Engineer: The target is a STAS/SEC14 domain-containing protein from Bacillales.

Target sequence: MDKTNNLSTVKEHDLVITHLTGNISVDDVNHWYDDFISVCQPLLDNGQKFKLLVNRLPYQAEHFTVQKTWREKFFNDSLLKQCNAIAFVIESGDVMSHLKETYTSEKVQFFNDYSEAHQWITNFTAS

Starting nanobody, numbered sequentially along the chain: QVQLQESGGGLVQAGGSLRLSCAASGSISRNDVMGWYRQAPGKQREFVAISFGRYNSVAGSVKGRFTISRDNAKNTVYLQMNSLEPEDTAVYYCNVQHKKEQYWGQGTQVTVSA

The predicted pose of the binder on its target:
């Protein structure tokens, strides 16, 4: 009915902004990843560090394997070694609270508002 | 191919209001990411507001003064700017993010006089 899926990735200077929003299938994750890595590849080729904003608001997995597929693609050591900071935008709730307790660090933060995430990631300075 | 048409800029006194419009045409979904950025002379372009799906968000610096809204039937996004300050003077750009592409309008000048 309503096509709300957004799989876009764009770059603003050293900030990569990627959207994985809507009712997401495994095929969507695969197509998203191909586009995502194509935007990141020039940075990887040049050894450039970058910041990452991951918008998953709203996000609903069509099947429980969708999130597993996403984790296998996203948590790639060679990509993430060049990533200085990550801001996730996700819905408030028990999942967000659990992830904040488990995965928050000075380089990885979770937000329920895009503008707050954007402000944080753009102000982040790597040491 | 997406085409963006901005309007609504101009000269206004501090404390005044303006409403910017950006109509998107071409191959665009009513639920693509649409937003506003601004660039003052000698500064980098900065995020102002974004609308995607049912979510609207504005930058902290304009919270309470600016409101973004969207008419999905017309693929148009609006920026209502109230309580304008001289520091809001900039060229305001409409932005659309669709698939792996980003589109920018030509910009509309907003000038806030003391």
């Amino acid at each position: 009915m309503d096509k709300t899926n957004n799989l876009s990735t764009v770059k603003e200077h050293d900030l990569v902004i990627t959207h994985l929003t809507g009712n997401i299938s495994v095929d969507d994750v695969n197509h998203w990843y191909d586009d995502f890595i194509s935007v990141c590849q020039p940075l990887l080729d040049n050894g450039q560090k970058f910041k990452l904003l991951v918008n998953r608001l709203p996000y609903q997995a069509e099947h429980f394997t969708v999130q597993k597929t996403w984790r296998e693609k996203f948590f790639n050591d060679s990509l993430l070694k060049q990533c200085n900071a990550i801001a996730f935008v996700i819905e408030s709730g028990d999942v967000m609270s659990h992830l904040k307790e488990t995965y928050t660090s000075e380089k990885v933060q979770f937000f329920n508002d895009y503008s707050e995430a954007h402000q944080w990631i753009t102000n982040f300075t790597a040491s | 191919q997406v085409q963006l048409q901005e309007s609504g800029g101009g000269l206004v006194q501090a404390g005044g209001s303006l409403r910017l419009s950006c109509a998107a045409s071409g191959s665009i979904s009513r639920n693509d990411v649409m937003g506003w950025y601004r660039q003052a002379p000698g500064k980098q372009r900065e995020f102002v507001a974004i609308s995607f799906g049912r979510y609207n968000s504005v930058a902290g610096s304009v919270k309470g003064r600016f409101t973004i809204s969207r008419d999905n039937a017309k693929n148009t996004v609006y920026l209502q700017m109230n309580s304008l300050e001289p520091e809001d003077t900039a060229v305001y750009y409409c932005n659309v993010q669709h698939k792996k592409e980003q589109y920018w309008g030509q910009g509309t000048q907003v000038t806030v006089s003391a």

Analyst: All structures and binding outcomes here are computed from models of the complex, not measured.

Engineer: What happens with G53→N and R54→T in the binder's CDR2, plus Q97→E in CDR3?

Analyst: Predicted affinity decreases sharply. In the parent sequence, Q97 rests against target V10 and hydrogen-bonds to target H19, while G53 and R54 make little contact. The variant has no reliable pose, so its contacts can't tell us which replacement is responsible. The starting sequence remains the parent.

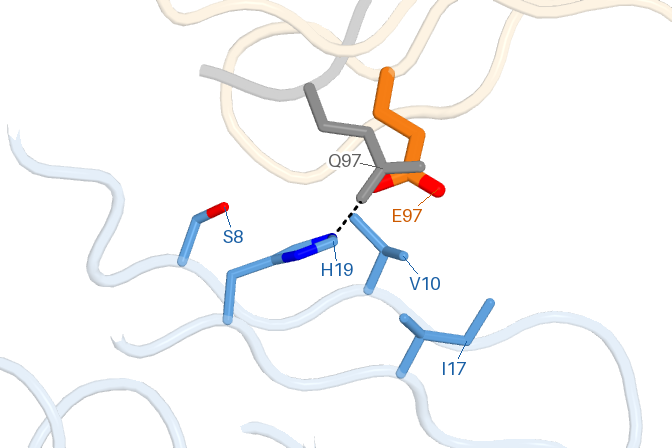
Q97→E near target V10, I17 and H19, with the old side chain gray, the new one orange and target residues blue. In every panel, a dashed line is a polar contact in that particular model; the text follows the consensus of the predictions, so the two can differ.

Engineer: And S57→N and V58→Y in CDR2, with H98→K and K100→H in CDR3?

Analyst: This design falls far behind in the prediction. Binder S57 originally hydrogen-bonds to target D113 and S115, the V58 backbone bonds to that same serine, and K100 lies against target D35. H98 has no stable contact. Larger residues at 57 and 58 might crowd the interface, but the model can't place this variant with confidence. None of it is kept.

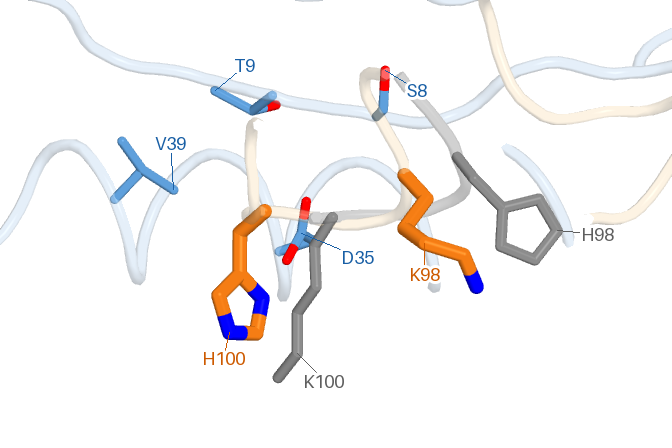
K100→H and H98→K, with target S8, T9, D35 and V39.

Engineer: What about R54→T, K100→H and Q102→V?

Analyst: Predicted binding is stronger, and this becomes the parent sequence. Binder H100 adds a hydrogen bond to target D35 and reaches target V39, plausibly because its ring offers both polar atoms and a flat packing face. V102 lies against target V10 and E12, where glutamine met only V10. T54 gives up a marginal contact with target E91.

Elsewhere, binder R30 gains a salt bridge with target D2 and Y55 engages target Y114, while Y37 loses target E12 and F52 loses target N55. No single replacement can take the credit.

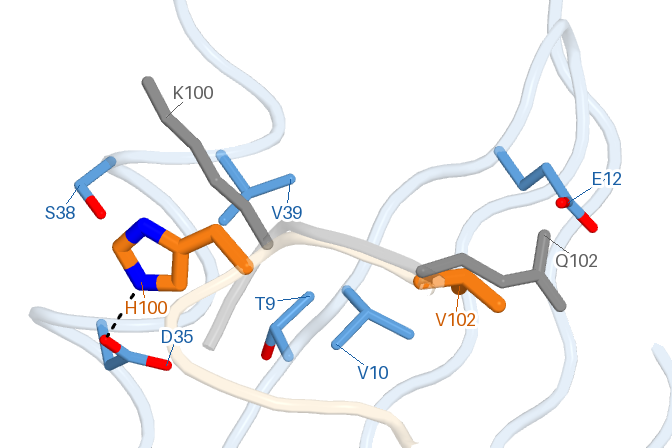
K100→H and Q102→V near target V10, E12, D35 and V39, with the old binder laid onto the new pose.

Engineer: How does F52→I in CDR2 fare alone?

Analyst: Predicted affinity increases greatly. The phenylalanine sat against target T21, whereas the isoleucine settles against target Y114, and binder S57 gains a hydrogen bond to the backbone of target S115. I infer that a smaller, branched hydrophobic side chain lets the loop seat better. I52 is carried forward.

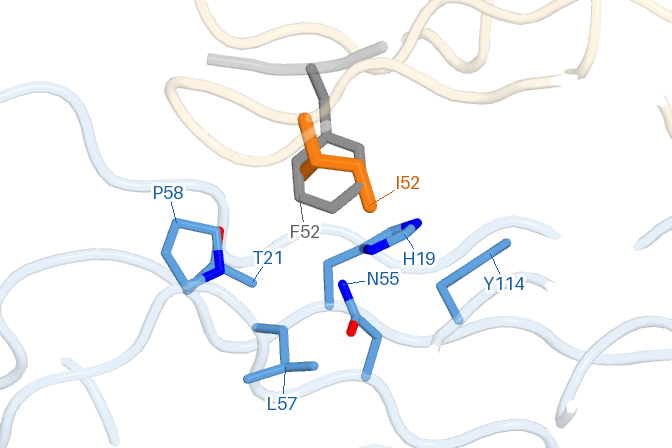
F52→I among target H19, T21, N55, L57 and Y114.

Engineer: Suppose we combine V33→S in CDR1, Y55→M and A59→K in CDR2, and E101→W in CDR3.

Analyst: That is expected to reduce affinity substantially. Binder V33 was nestled against target H19, but serine only grazes target N6. M55 still meets target L57, P58 and Y114, though without the tyrosine's hydrogen bond to the Y114 backbone. Positions 59 and 101 stay peripheral. The pose also shifts, and binder H100 loses target V39. Poorer packing may contribute, but the parent stands without our knowing which replacement matters most.

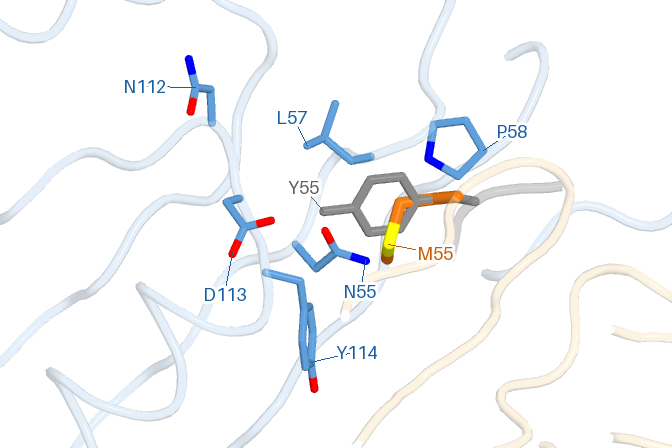
Y55→M beside target L57, P58 and Y114.

Engineer: What does Q97→E do by itself?

Analyst: Predicted binding is much weaker, so it isn't adopted here. Binder E97 touches target V10 and hydrogen-bonds to target H19, just as glutamine does. The contacts don't explain the loss.

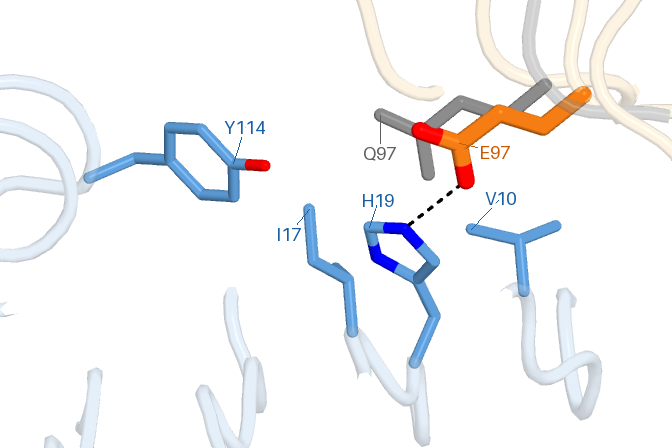
Q97→E with target V10, I17, H19 and Y114.

Engineer: Take I50→P, I52→Q and Y55→F in CDR2, together with Q97→T.

Analyst: The design comes out far behind in the prediction, with no dependable pose. In the parent, binder I50, I52 and Y55 all lean on target Y114, and Q97 bonds to target H19. Proline restricts the backbone, glutamine makes a hydrophobic position polar, phenylalanine lacks the hydroxyl, and threonine has less reach. Any of these could matter, and none is retained.

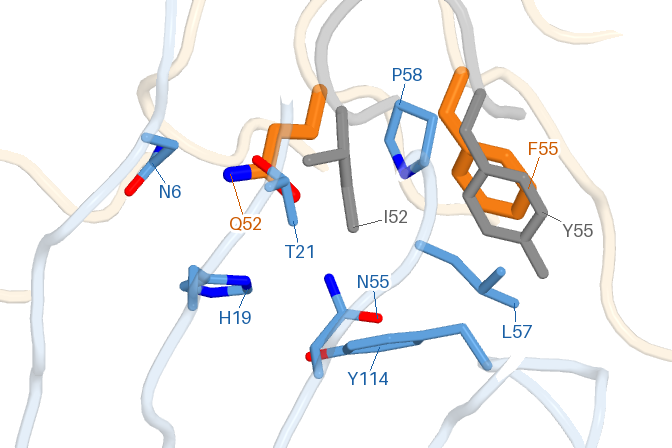
I52→Q and Y55→F near target H19, L57, P58 and Y114, with the variant laid onto the earlier design's pose.

Engineer: And D32→N in CDR1, along with G53→N, Y55→W and Q97→E?

Analyst: Together they are predicted to improve binding, giving a new parent. Binder N53 touches and hydrogen-bonds to target T4, where glycine had no steady partner. W55 covers target L57, P58 and Y114 without the tyrosine's hydrogen bond. N32 drops a faint contact with target N6, and E97 keeps glutamine's partners.

Binder I52 also picks up target N6, and H100 forms a backbone-to-backbone bond with target K11, while S57 loses its bonds to target D113 and S115. E97 comes along despite its poor showing alone, so its effect may depend on context, or the other replacements may outweigh it.

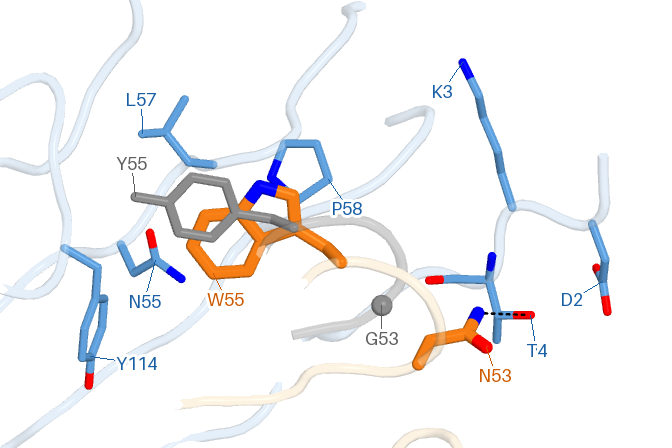
Y55→W and G53→N, with target T4, L57, P58 and Y114.

Engineer: What about just H98→K?

Analyst: Predicted affinity is essentially unchanged. Either residue only brushes target V10, which probably explains the tolerance. Binder N31 gains a hydrogen bond to the backbone of target K3 without evident benefit, and the parent keeps H98.

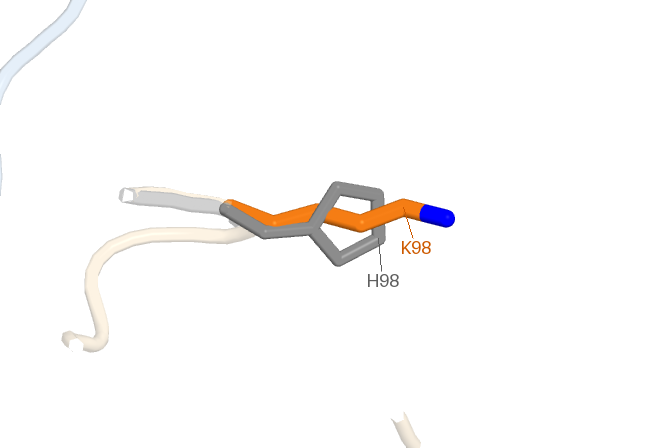
H98→K, with no target residue close enough to be drawn.

Engineer: How about V33→T, W55→Y, S57→A and V102→Y?

Analyst: Predicted affinity drops steeply. Binder T33 trades packing on target H19 for a hydrogen bond to target N6. Y55 recovers the bond to the backbone of target Y114, A57 is as marginal as the serine had become, and Y102 still meets target V10 and E12.

In the framework, R45 gains a salt bridge with target E12, but W104 loses its bond to that residue and Y37 leaves target H118. The new polar contacts apparently don't make up for what is lost, so the parent is unchanged.

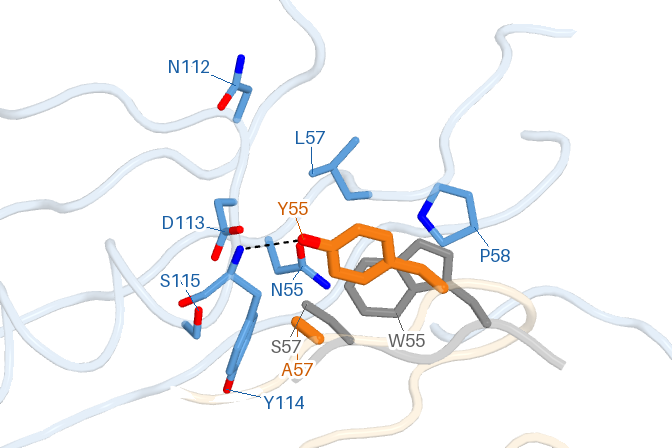
W55→Y and S57→A near target L57, P58, D113, Y114 and S115.

Engineer: What does V102→P alone give?

Analyst: It is predicted to impair binding. Proline keeps the contact with target E12 but loses target V10. That suggests the packing between the two valines is useful, although proline's backbone constraints could also play a part. V102 stays.

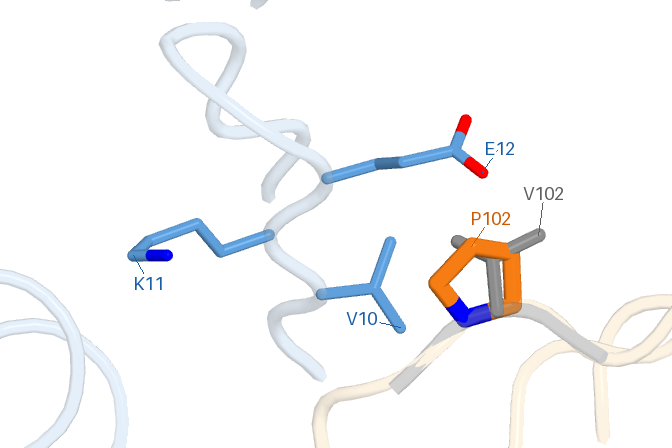
V102→P beside target V10, K11 and E12.

Engineer: And its neighbor, E101→Q?

Analyst: The prediction comes out about level. Glutamate skims target V10 and K11, and glutamine skims only V10. The charge seems to matter little at this edge of the interface, and E101 is retained.

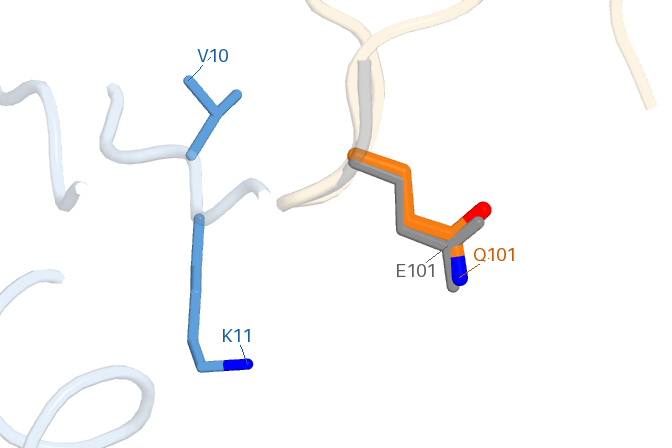
E101→Q next to target V10 and K11.

Engineer: What happens with R30→N and N31→L in CDR1, plus N53→K?

Analyst: This is expected to enhance affinity, and it becomes the parent. Binder K53 stretches along target K3, T4 and N5, hydrogen-bonding to the backbones of K3 and N5, where asparagine reached only T4. A long side chain with an amino tip seems suited to this loop.

N30 and L31 have no steady contacts, giving up a light touch on target T4 and a backbone bond to target N6. Binder N32 now bonds to N6, and I52 adds packing on target H19. The gain belongs to the set, since lysine isn't tested alone.

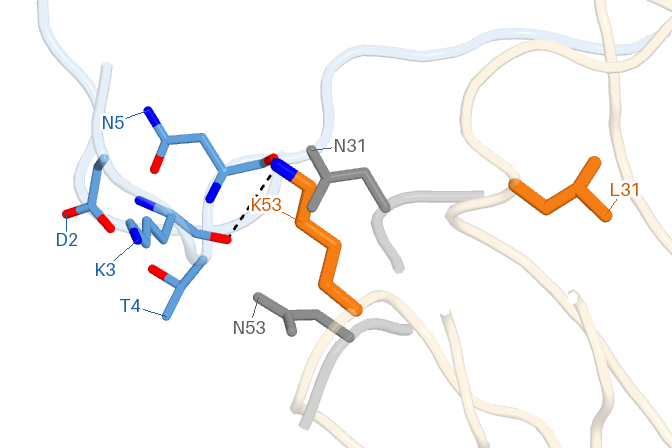
N53→K and N31→L along target D2, K3, T4 and N5.

Engineer: How does W55→R compare?

Analyst: Predicted binding is far weaker, and tryptophan stays. Both side chains lie against target L57 and P58, but a flexible, charged arginine probably suits that nonpolar patch less than a broad ring does. Binder I52 also moves off target N6 and H19 toward Y114. New hydrogen bonds from binder Y37 to target H118 and from S57 to target D113 don't compensate.

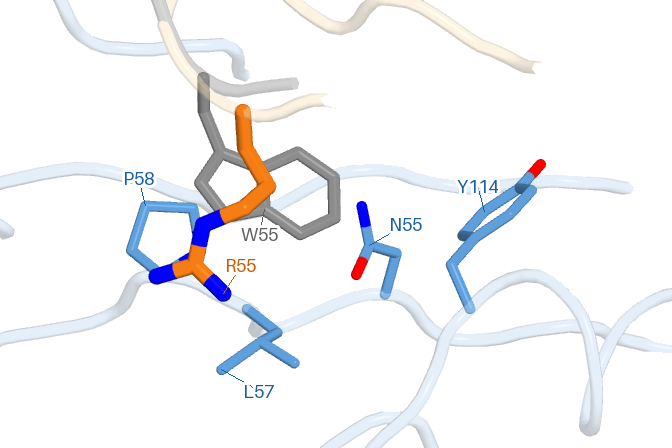
W55→R with target N55, L57, P58 and Y114.

Engineer: And V33→T, A59→G and V102→T?

Analyst: Predicted affinity decreases heavily, so these are left out. Binder T33 again abandons target H19 to bond with target N6. T102 keeps valine's partners and adds a hydrogen bond to target E12, while position 59 remains barely in contact with target S115. Binder K63 even gains a salt bridge with target D113. Every design with a polar residue at 33 falls far behind, which points to the H19 packing, though that replacement is never isolated.

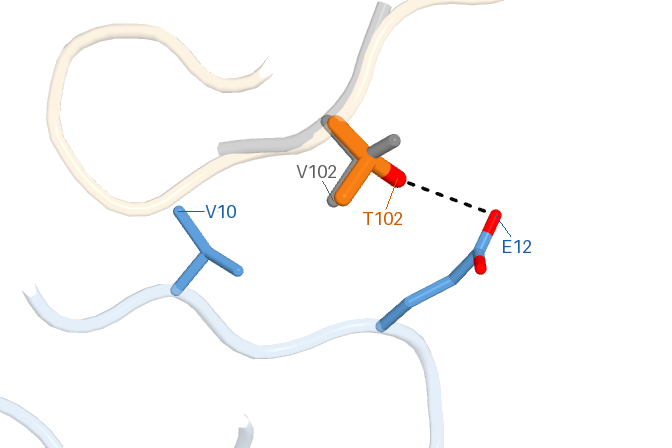
V102→T beside target V10 and E12.

Engineer: Which design is best overall?

Analyst: The one combining R30→N, N31→L, D32→N, F52→I, G53→K, R54→T, Y55→W, Q97→E, K100→H and Q102→V. Its predicted binding is far stronger than the starting nanobody's, and its interface is modeled with confidence.

Its sequence is: QVQLQESGGGLVQAGGSLRLSCAASGSISNLNVMGWYRQAPGKQREFVAISIKTWNSVAGSVKGRFTISRDNAKNTVYLQMNSLEPEDTAVYYCNVEHKHEVYWGQGTQVTVSA

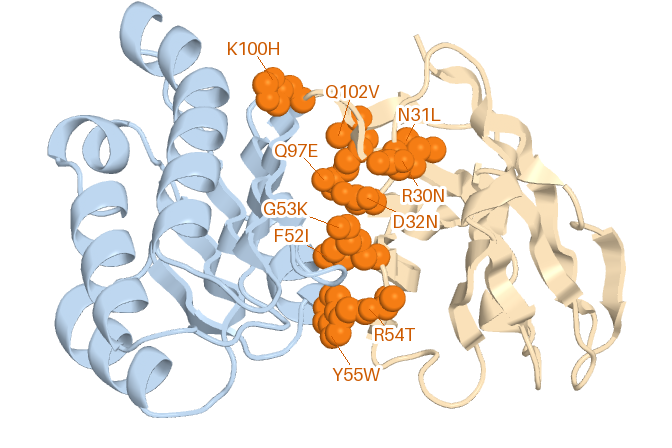
The whole final complex, with the target pale blue, the binder pale orange and side chains that differ from the start as orange spheres.

Engineer: So what does this target want from a binder?

Analyst: The predictions favor compact hydrophobic residues against its strands: binder I52 at target N6 and H19, V33 at H19, and V102 at V10 and E12. They also favor a large aromatic at binder 55, over target L57 and P58. Binder Y37, F47 and I50 cover the helical patch of target Y114, S115 and H118, while W104 meets target E12.

Polar contacts surround this packing: binder K53 to the target's N-terminal backbone, N32 to target N6, and H100 to target D35 and the K11 backbone. Their support comes only from combined replacements. Binder 97 bonds to target H19, but glutamate there is no demonstrated advantage. Positions 98 and 101 tolerate the single replacements tried.

The predictions argue against phenylalanine at 52, arginine at 55, proline at 102 and, less directly, polar residues at 33. They give no support to trading hydrophobic packing for extra hydrogen bonds or salt bridges.